Biochemist: An arginine juts from a strand of our target, a lipocalin-like domain-containing protein from Capnocytophaga, toward a helical minibinder of 63 residues.

The target sequence is: MKKFYFIFALLGVFACSEDEHMTADYFKAQQRDSRFFGKWAVINSKTFEEVVTVTFYSEYTETGEHFLIYRDTGEKNKRVEYYYTKGDRFYVLNPGSGFKVSASVNEYRYEFSDSDNILILQLYVNGELSNYKEFLKRK

The starting binder is: DLVAELKELFEESDPQAVLYMMYDELRDKYAEQTDDEDEVAALAEEEYQEVQRAFKQAIYEAQ

Structure prediction before any mutation:
Amino acid sequence: MKKFYFIFALLGVFACSEDEHMTADYFKAQQRDSRFFGKWAVINSKTFEEVVTVTFYSEYTETGEHFLIYRDTGEKNKRVEYYYTKGDRFYVLNPGSGFKVSASVNEYRYEFSDSDNILILQLYVNGELSNYKEFLKRK
Amino acid sequence: DLVAELKELFEESDPQAVLYMMYDELRDKYAEQTDDEDEVAALAEEEYQEVQRAFKQAIYEAQ
Repeated sequence: MKKFYFIFALLGVFACSEDEHMTADYFKAQQRDSRFFGKWAVINSKTFEEVVTVTFYSEYTETGEHFLIYRDTGEKNKRVEYYYTKGDRFYVLNPGSGFKVSASVNEYRYEFSDSDNILILQLYVNGELSNYKEFLKRK
Repeated sequence: DLVAELKELFEESDPQAVLYMMYDELRDKYAEQTDDEDEVAALAEEEYQEVQRAFKQAIYEAQ
């Protein structure tokens, strides 16, 4: 009896997880691999020059923009996101506008190299690992 | 067709650079339509999620 209730509770959490896994609150509550923390340069794969600067924060803060990722997209524009890690997976929330498009989640496999100074992200598409990789260099 | 356009752009440019450029263009577009920074960000993000969906589709089709 109690084991069955526990199993139902886990299944209920899993079923709700698909909707709640796409929320900022869910992402804020997760754990994050500490090797991410700090400032990184996203590297152009063809020229090896910096494309943008990305900052990964360790914890959600009550200050300012209230985010976990801060991207300086160039000129004057900024973009912010949420992330967490679990195992060798890195998840990024695009938190949706609330107008026409729901929040969405990007899934990557991640690995570190060069004494944790290089971060390699490989994108999942439709549940399968793709050949698309992103490279970040610690600043 | 955005997917097809992205495939062509990826032949010439780094995909991440393309995505960041497109976000900047969306922000600039909506900044011309309203002076409410929160509305600019929301509208840009909404359209950018369509761009990101097309990006994933372009990657899927190219491999």

How is each mutation judged?

Structural biologist: Every structure and outcome here is computed by a prediction model, with nothing measured in a lab. Each variant is compared with the working design, the best one so far.

Biochemist: Binder P15, in helix 2, rests against target Y132. What does P15Q do?

Structural biologist: It is predicted to destabilize the complex. Glutamine still meets Y132, but binder R27 loses its hydrogen bond to the backbone of target K78. Proline's rigidity may help set the start of this helix.

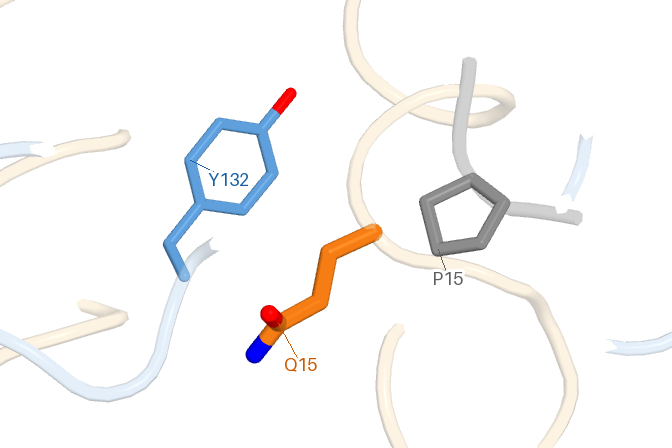
P15Q is shown beside target Y132, with the old side chain gray, the new one orange and target residues blue. In every panel, a dashed line is a polar contact in that particular model; the description keeps to bonds found in a majority of the models.

Biochemist: Binder F55, in helix 3, also lies against target Y132. What about F55W?

Structural biologist: Predicted binding is stronger, and this becomes the working design. Tryptophan keeps Y132 and also reaches target L123, so its larger ring probably covers more nonpolar surface.

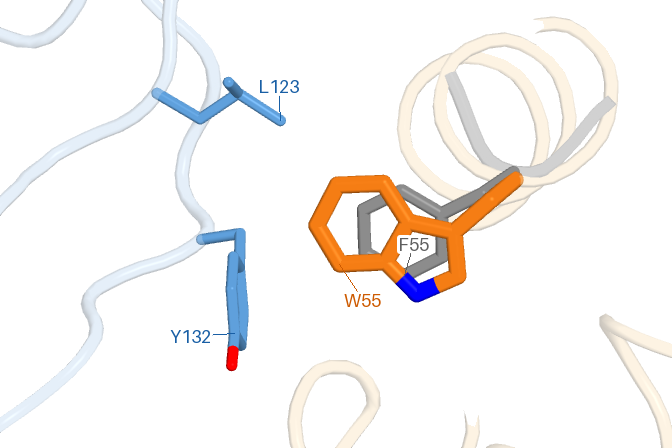
F55W is shown with target L123 and Y132.

Biochemist: Binder Y48, in helix 3, leans on that arginine, target R79. And Y48F?

Structural biologist: Predicted binding is essentially unchanged, so Y48 stays. Phenylalanine also sits against R79, suggesting that the hydroxyl adds little.

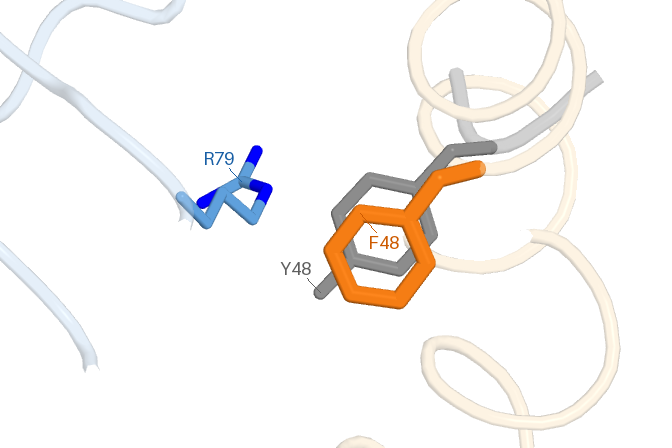
Y48F is shown with target R79.

Biochemist: Binder S13, in a loop, grazes target N44 and K46. How does S13Y fare?

Structural biologist: It underperforms in silico. Tyrosine only brushes K46, finding no close partner for its ring, but the contacts don't explain the decline.

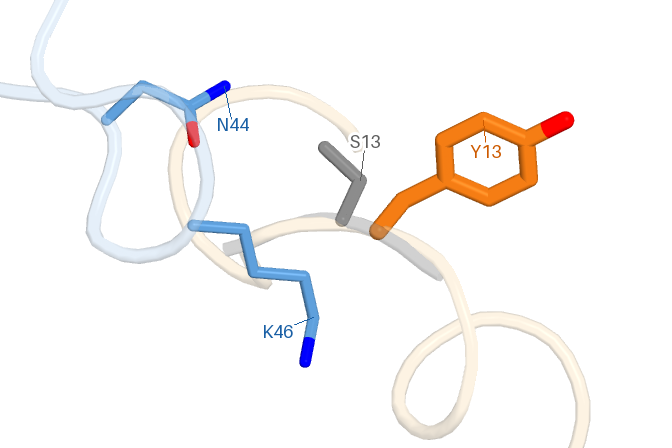
S13Y is shown with target N44 and K46.

Biochemist: Binder R27, in helix 2, touches the target loop at N77. What happens with R27Q?

Structural biologist: Predicted binding is weaker. Glutamine makes no lasting target contact, perhaps because it lacks arginine's reach.

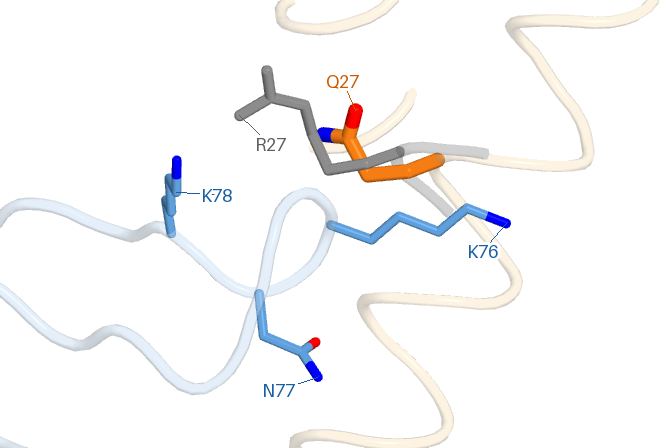
R27Q is shown with target K76, N77 and K78.

Biochemist: Binder E45, in helix 3, forms a salt bridge with target R79. What does E45F do?

Structural biologist: It is predicted to destabilize the complex greatly. The binder can't be placed reliably, so I can only infer that trading the charge pair for a bulky ring is costly.

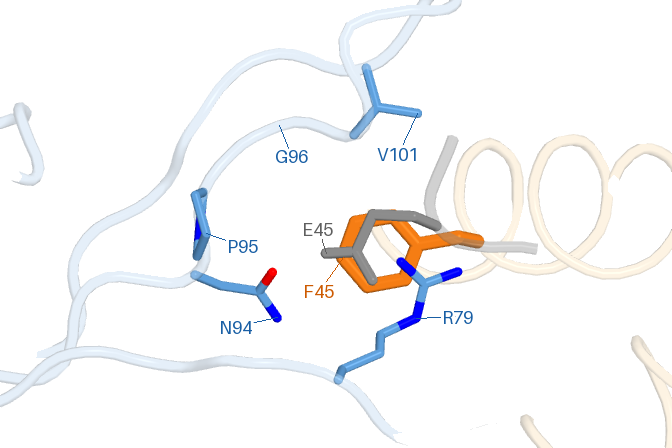
E45F is shown with target R79, N94, P95, G96 and V101.

Biochemist: And E45L, replacing that bridging glutamate with something nearer its size?

Structural biologist: Predicted binding is much weaker. Leucine only skims target R79, N94 and S97, and binder D14 loses its hydrogen bonds to target S45. That points to the missing charge more than to bulk.

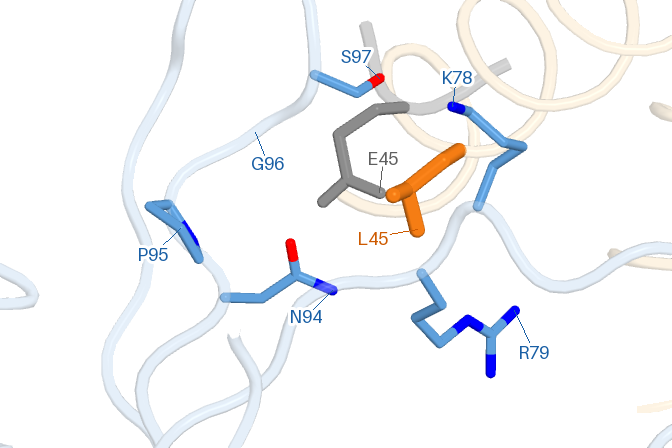
E45L is shown with target residues including R79, N94 and S97.

Biochemist: Back at binder R27, against target N77, what about R27Y?

Structural biologist: It is predicted to impair binding. Like glutamine, tyrosine finds no consistent target contact, so the position seems to suit a long, flexible, charged side chain.

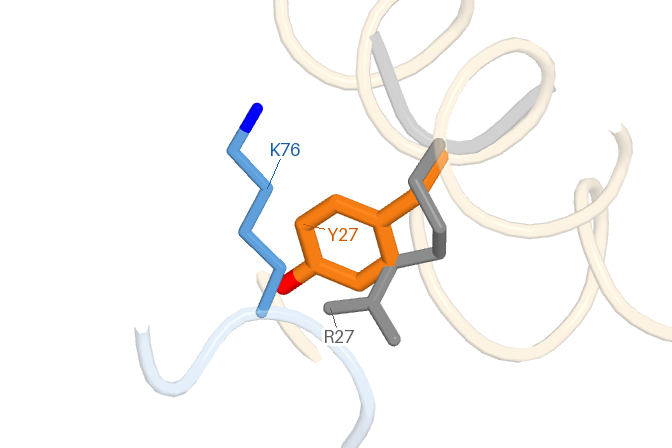
R27Y is shown near target K76, with the old binder laid onto the new pose.

Biochemist: Binder Y23 lies against target R71 and R79, and binder I59 against target Y132. How do Y23R and I59L do together?

Structural biologist: The variant underperforms badly in silico, and no trustworthy arrangement emerges. An arginine facing target arginines could be repelled, but neither mutation is tested alone.

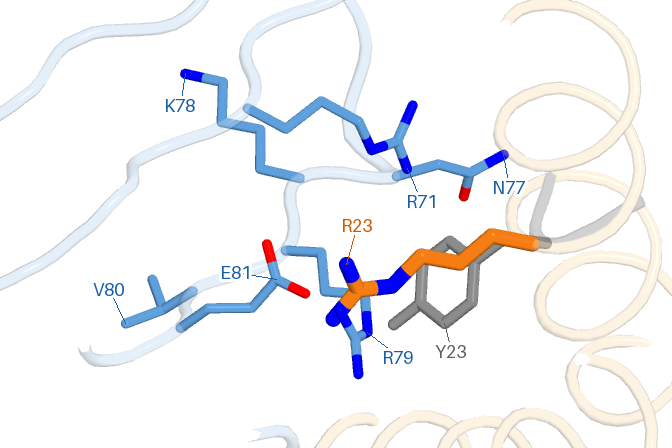
Y23R is shown near target R71, N77 and R79, with the variant laid onto the earlier design's pose.

Biochemist: E45D shortens the binder's partner for target R79 while keeping its charge. What follows?

Structural biologist: Predicted binding is reduced, though less than with leucine or phenylalanine. Aspartate loses the bridge and just grazes target G96, while binder D28 gains a salt bridge to target K76. Reach apparently matters as well as charge.

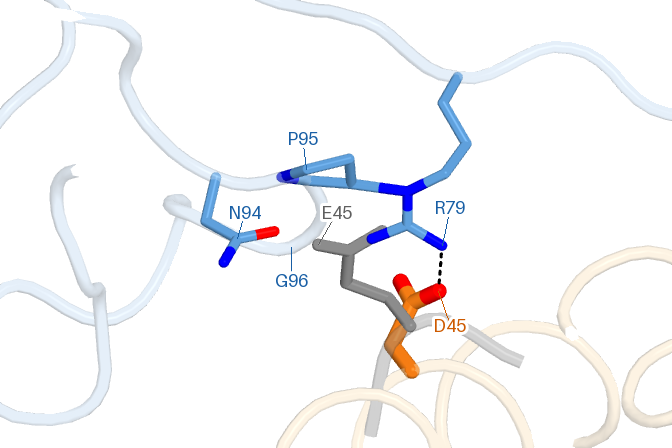
E45D is shown with target R79, N94, P95 and G96.

Biochemist: In the working design, D28 has no persistent target contact and E45 pairs with target R79. What about D28E with E45Q?

Structural biologist: Predicted binding is sharply reduced. E28 finds no regular partner, and Q45 merely brushes target P95. Losing the bridge would fit the other E45 variants, although D28E may contribute.

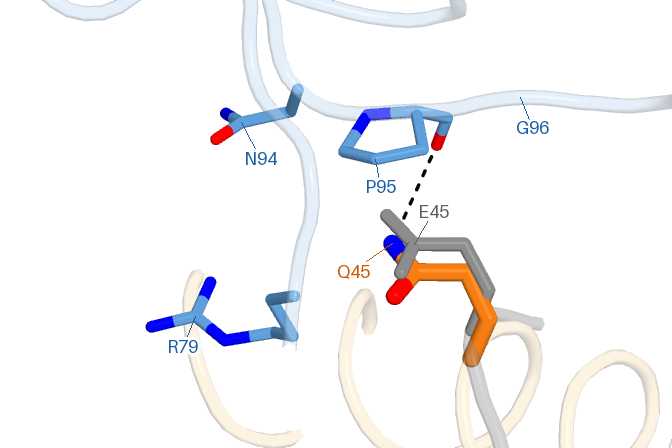
E45Q is shown with target R79, N94, P95 and G96.

Biochemist: Binder E11, in helix 1, hydrogen-bonds through its backbone to target K46, and binder A17, in helix 2, sits on target V51. And E11D with A17G?

Structural biologist: The pair is predicted to impair binding severely. D11 keeps the backbone bond, but G17 hardly reaches V51, and binder D14 loses its bonds to target S45. Glycine may remove packing and loosen the helix, though its effect isn't isolated.

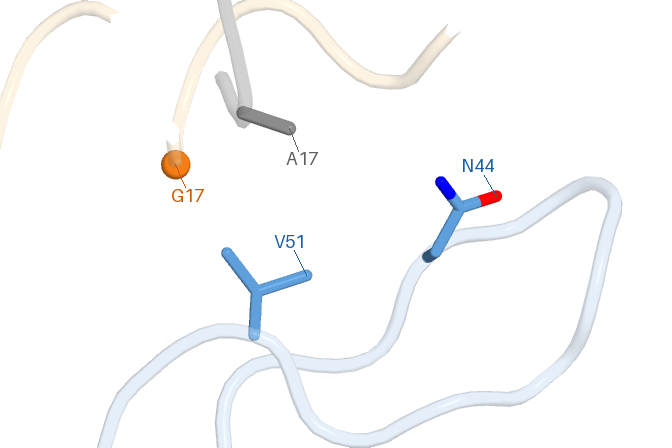
A17G is shown with target N44 and V51.

Biochemist: The backbone of binder F10 also bonds to target K46, while binder I59 meets target Y132. What do F10L and I59K do?

Structural biologist: They are predicted to destabilize the complex greatly, leaving the binder's placement uncertain. Lysine may suit the nonpolar patch poorly, or leucine may disturb the binder's own packing; I can't separate the two.

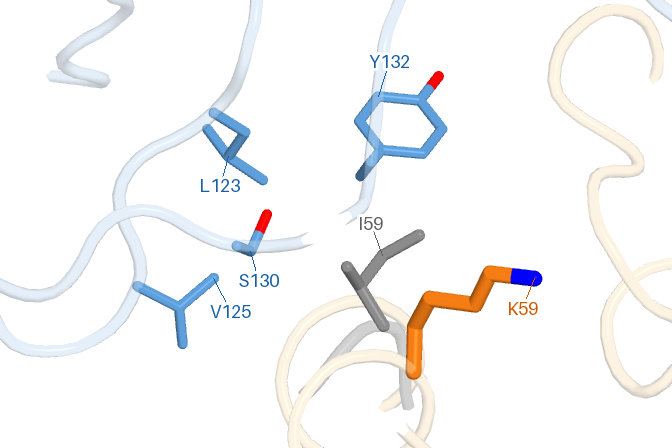
I59K is shown with target L123, V125, S130 and Y132.

Biochemist: Binder E12 lightly touches target K46, as binder Q57 does target N126. How about E12Q with Q57N?

Structural biologist: Predicted binding is far weaker. Neither new residue keeps a regular target contact, but losing such light touches doesn't explain so large a drop.

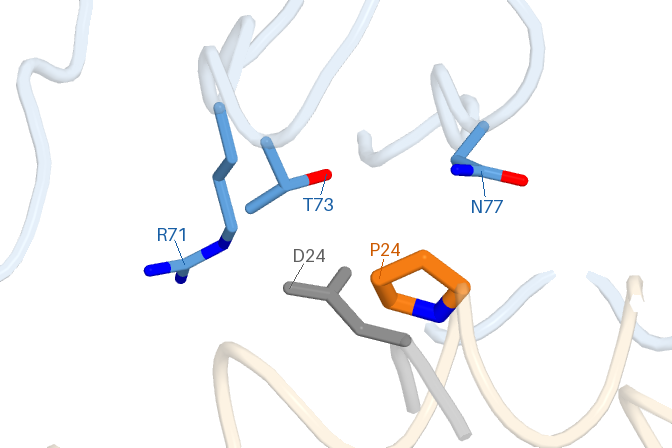
E12Q is shown with no target residue close enough to draw.

Biochemist: Binder D24, in helix 2, makes a salt bridge with target R71. What does D24P do?

Structural biologist: It underperforms in silico. Proline rests on target N77 without the bridge, and binder R27 loses its contact with N77. Binder Y20 gains hydrogen bonds to target R71 and E134, but the lost charge and helix strain probably outweigh them.

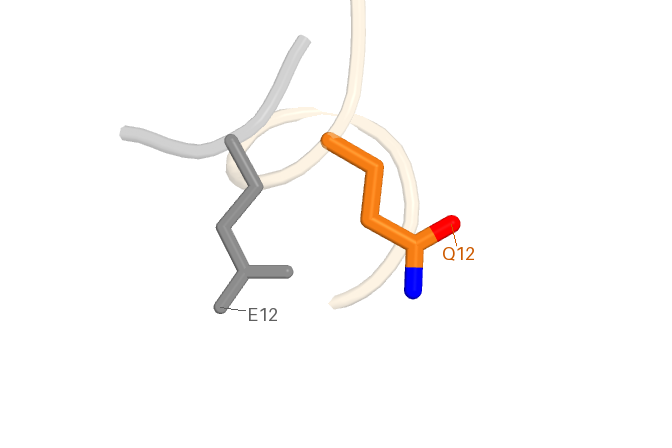
D24P is shown with target R71, T73 and N77.

Biochemist: Binder E11 has its backbone bond to target K46. Binder Q16, in helix 2, touches target E134 and bonds through its backbone to target Y132. What about E11K with Q16R?

Structural biologist: Predicted binding is improved, and both mutations join the working design. K11 only grazes K46, while R16 forms a salt bridge with E134 and a hydrogen bond to target Y108. That pairing is a plausible cause, but the mutations arrive together, so neither takes sole credit.

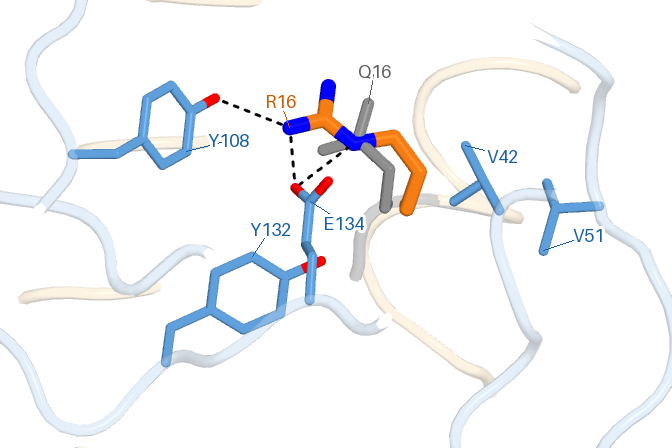
Q16R is shown with target V42, V51, Y108, Y132 and E134.

Biochemist: Binder R16 now engages target Y108 and E134, and binder W55 covers target L123 and Y132. What happens with R16Q and W55F?

Structural biologist: Predicted binding is much weaker. Q16 hydrogen-bonds to E134 but lacks the salt bridge and the Y108 bond, F55 loses L123, and binder D24 loses its bridge to target R71. K11 evidently can't make up for the combined reversal.

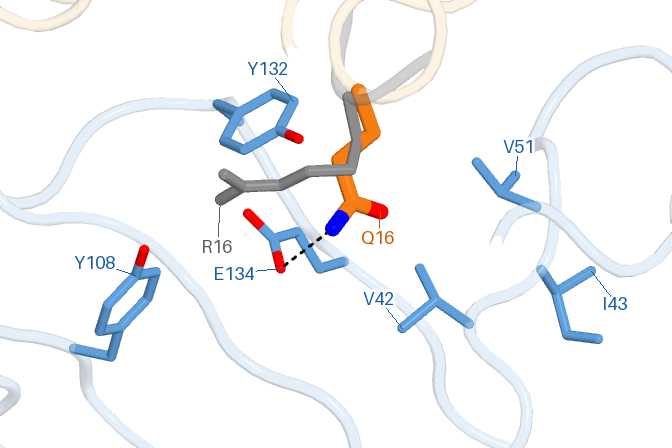
R16Q is shown with target residues including V42, Y108 and E134.

Biochemist: Which design is best overall?

Structural biologist: The one carrying E11K, Q16R and F55W. It far outperforms the start in silico, and its interface is confidently predicted.

Its sequence is: DLVAELKELFKESDPRAVLYMMYDELRDKYAEQTDDEDEVAALAEEEYQEVQRAWKQAIYEAQ

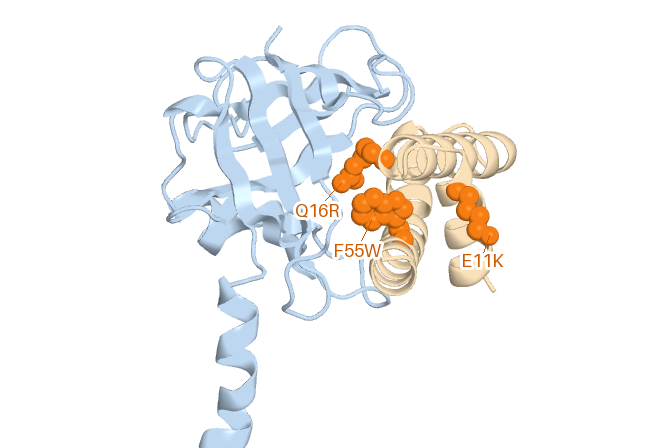
The whole final complex is shown with the target pale blue, the binder pale orange and the side chains changed by E11K, Q16R and F55W as orange spheres.

Biochemist: So what does this target want from a binder?

Structural biologist: The predictions favor complementary charges with enough reach: glutamate at binder position 45 for target R79, aspartate at 24 for target R71, and probably arginine at 16, introduced alongside K11, for target E134 and Y108. They also favor tryptophan at 55 across target L123 and Y132, proline at 15 and arginine at 27. Either tyrosine or phenylalanine serves at 48. Keeping binder A17, Y23 and I59 looks prudent, though that evidence comes from paired mutations.

They disfavor shortening or neutralizing binder E45, proline at 24, tyrosine at 13, and possibly glycine at 17 or positive charge at 23 or 59. Even lightly touching positions need care, since changing binder E12 and Q57 together is predicted to be very costly.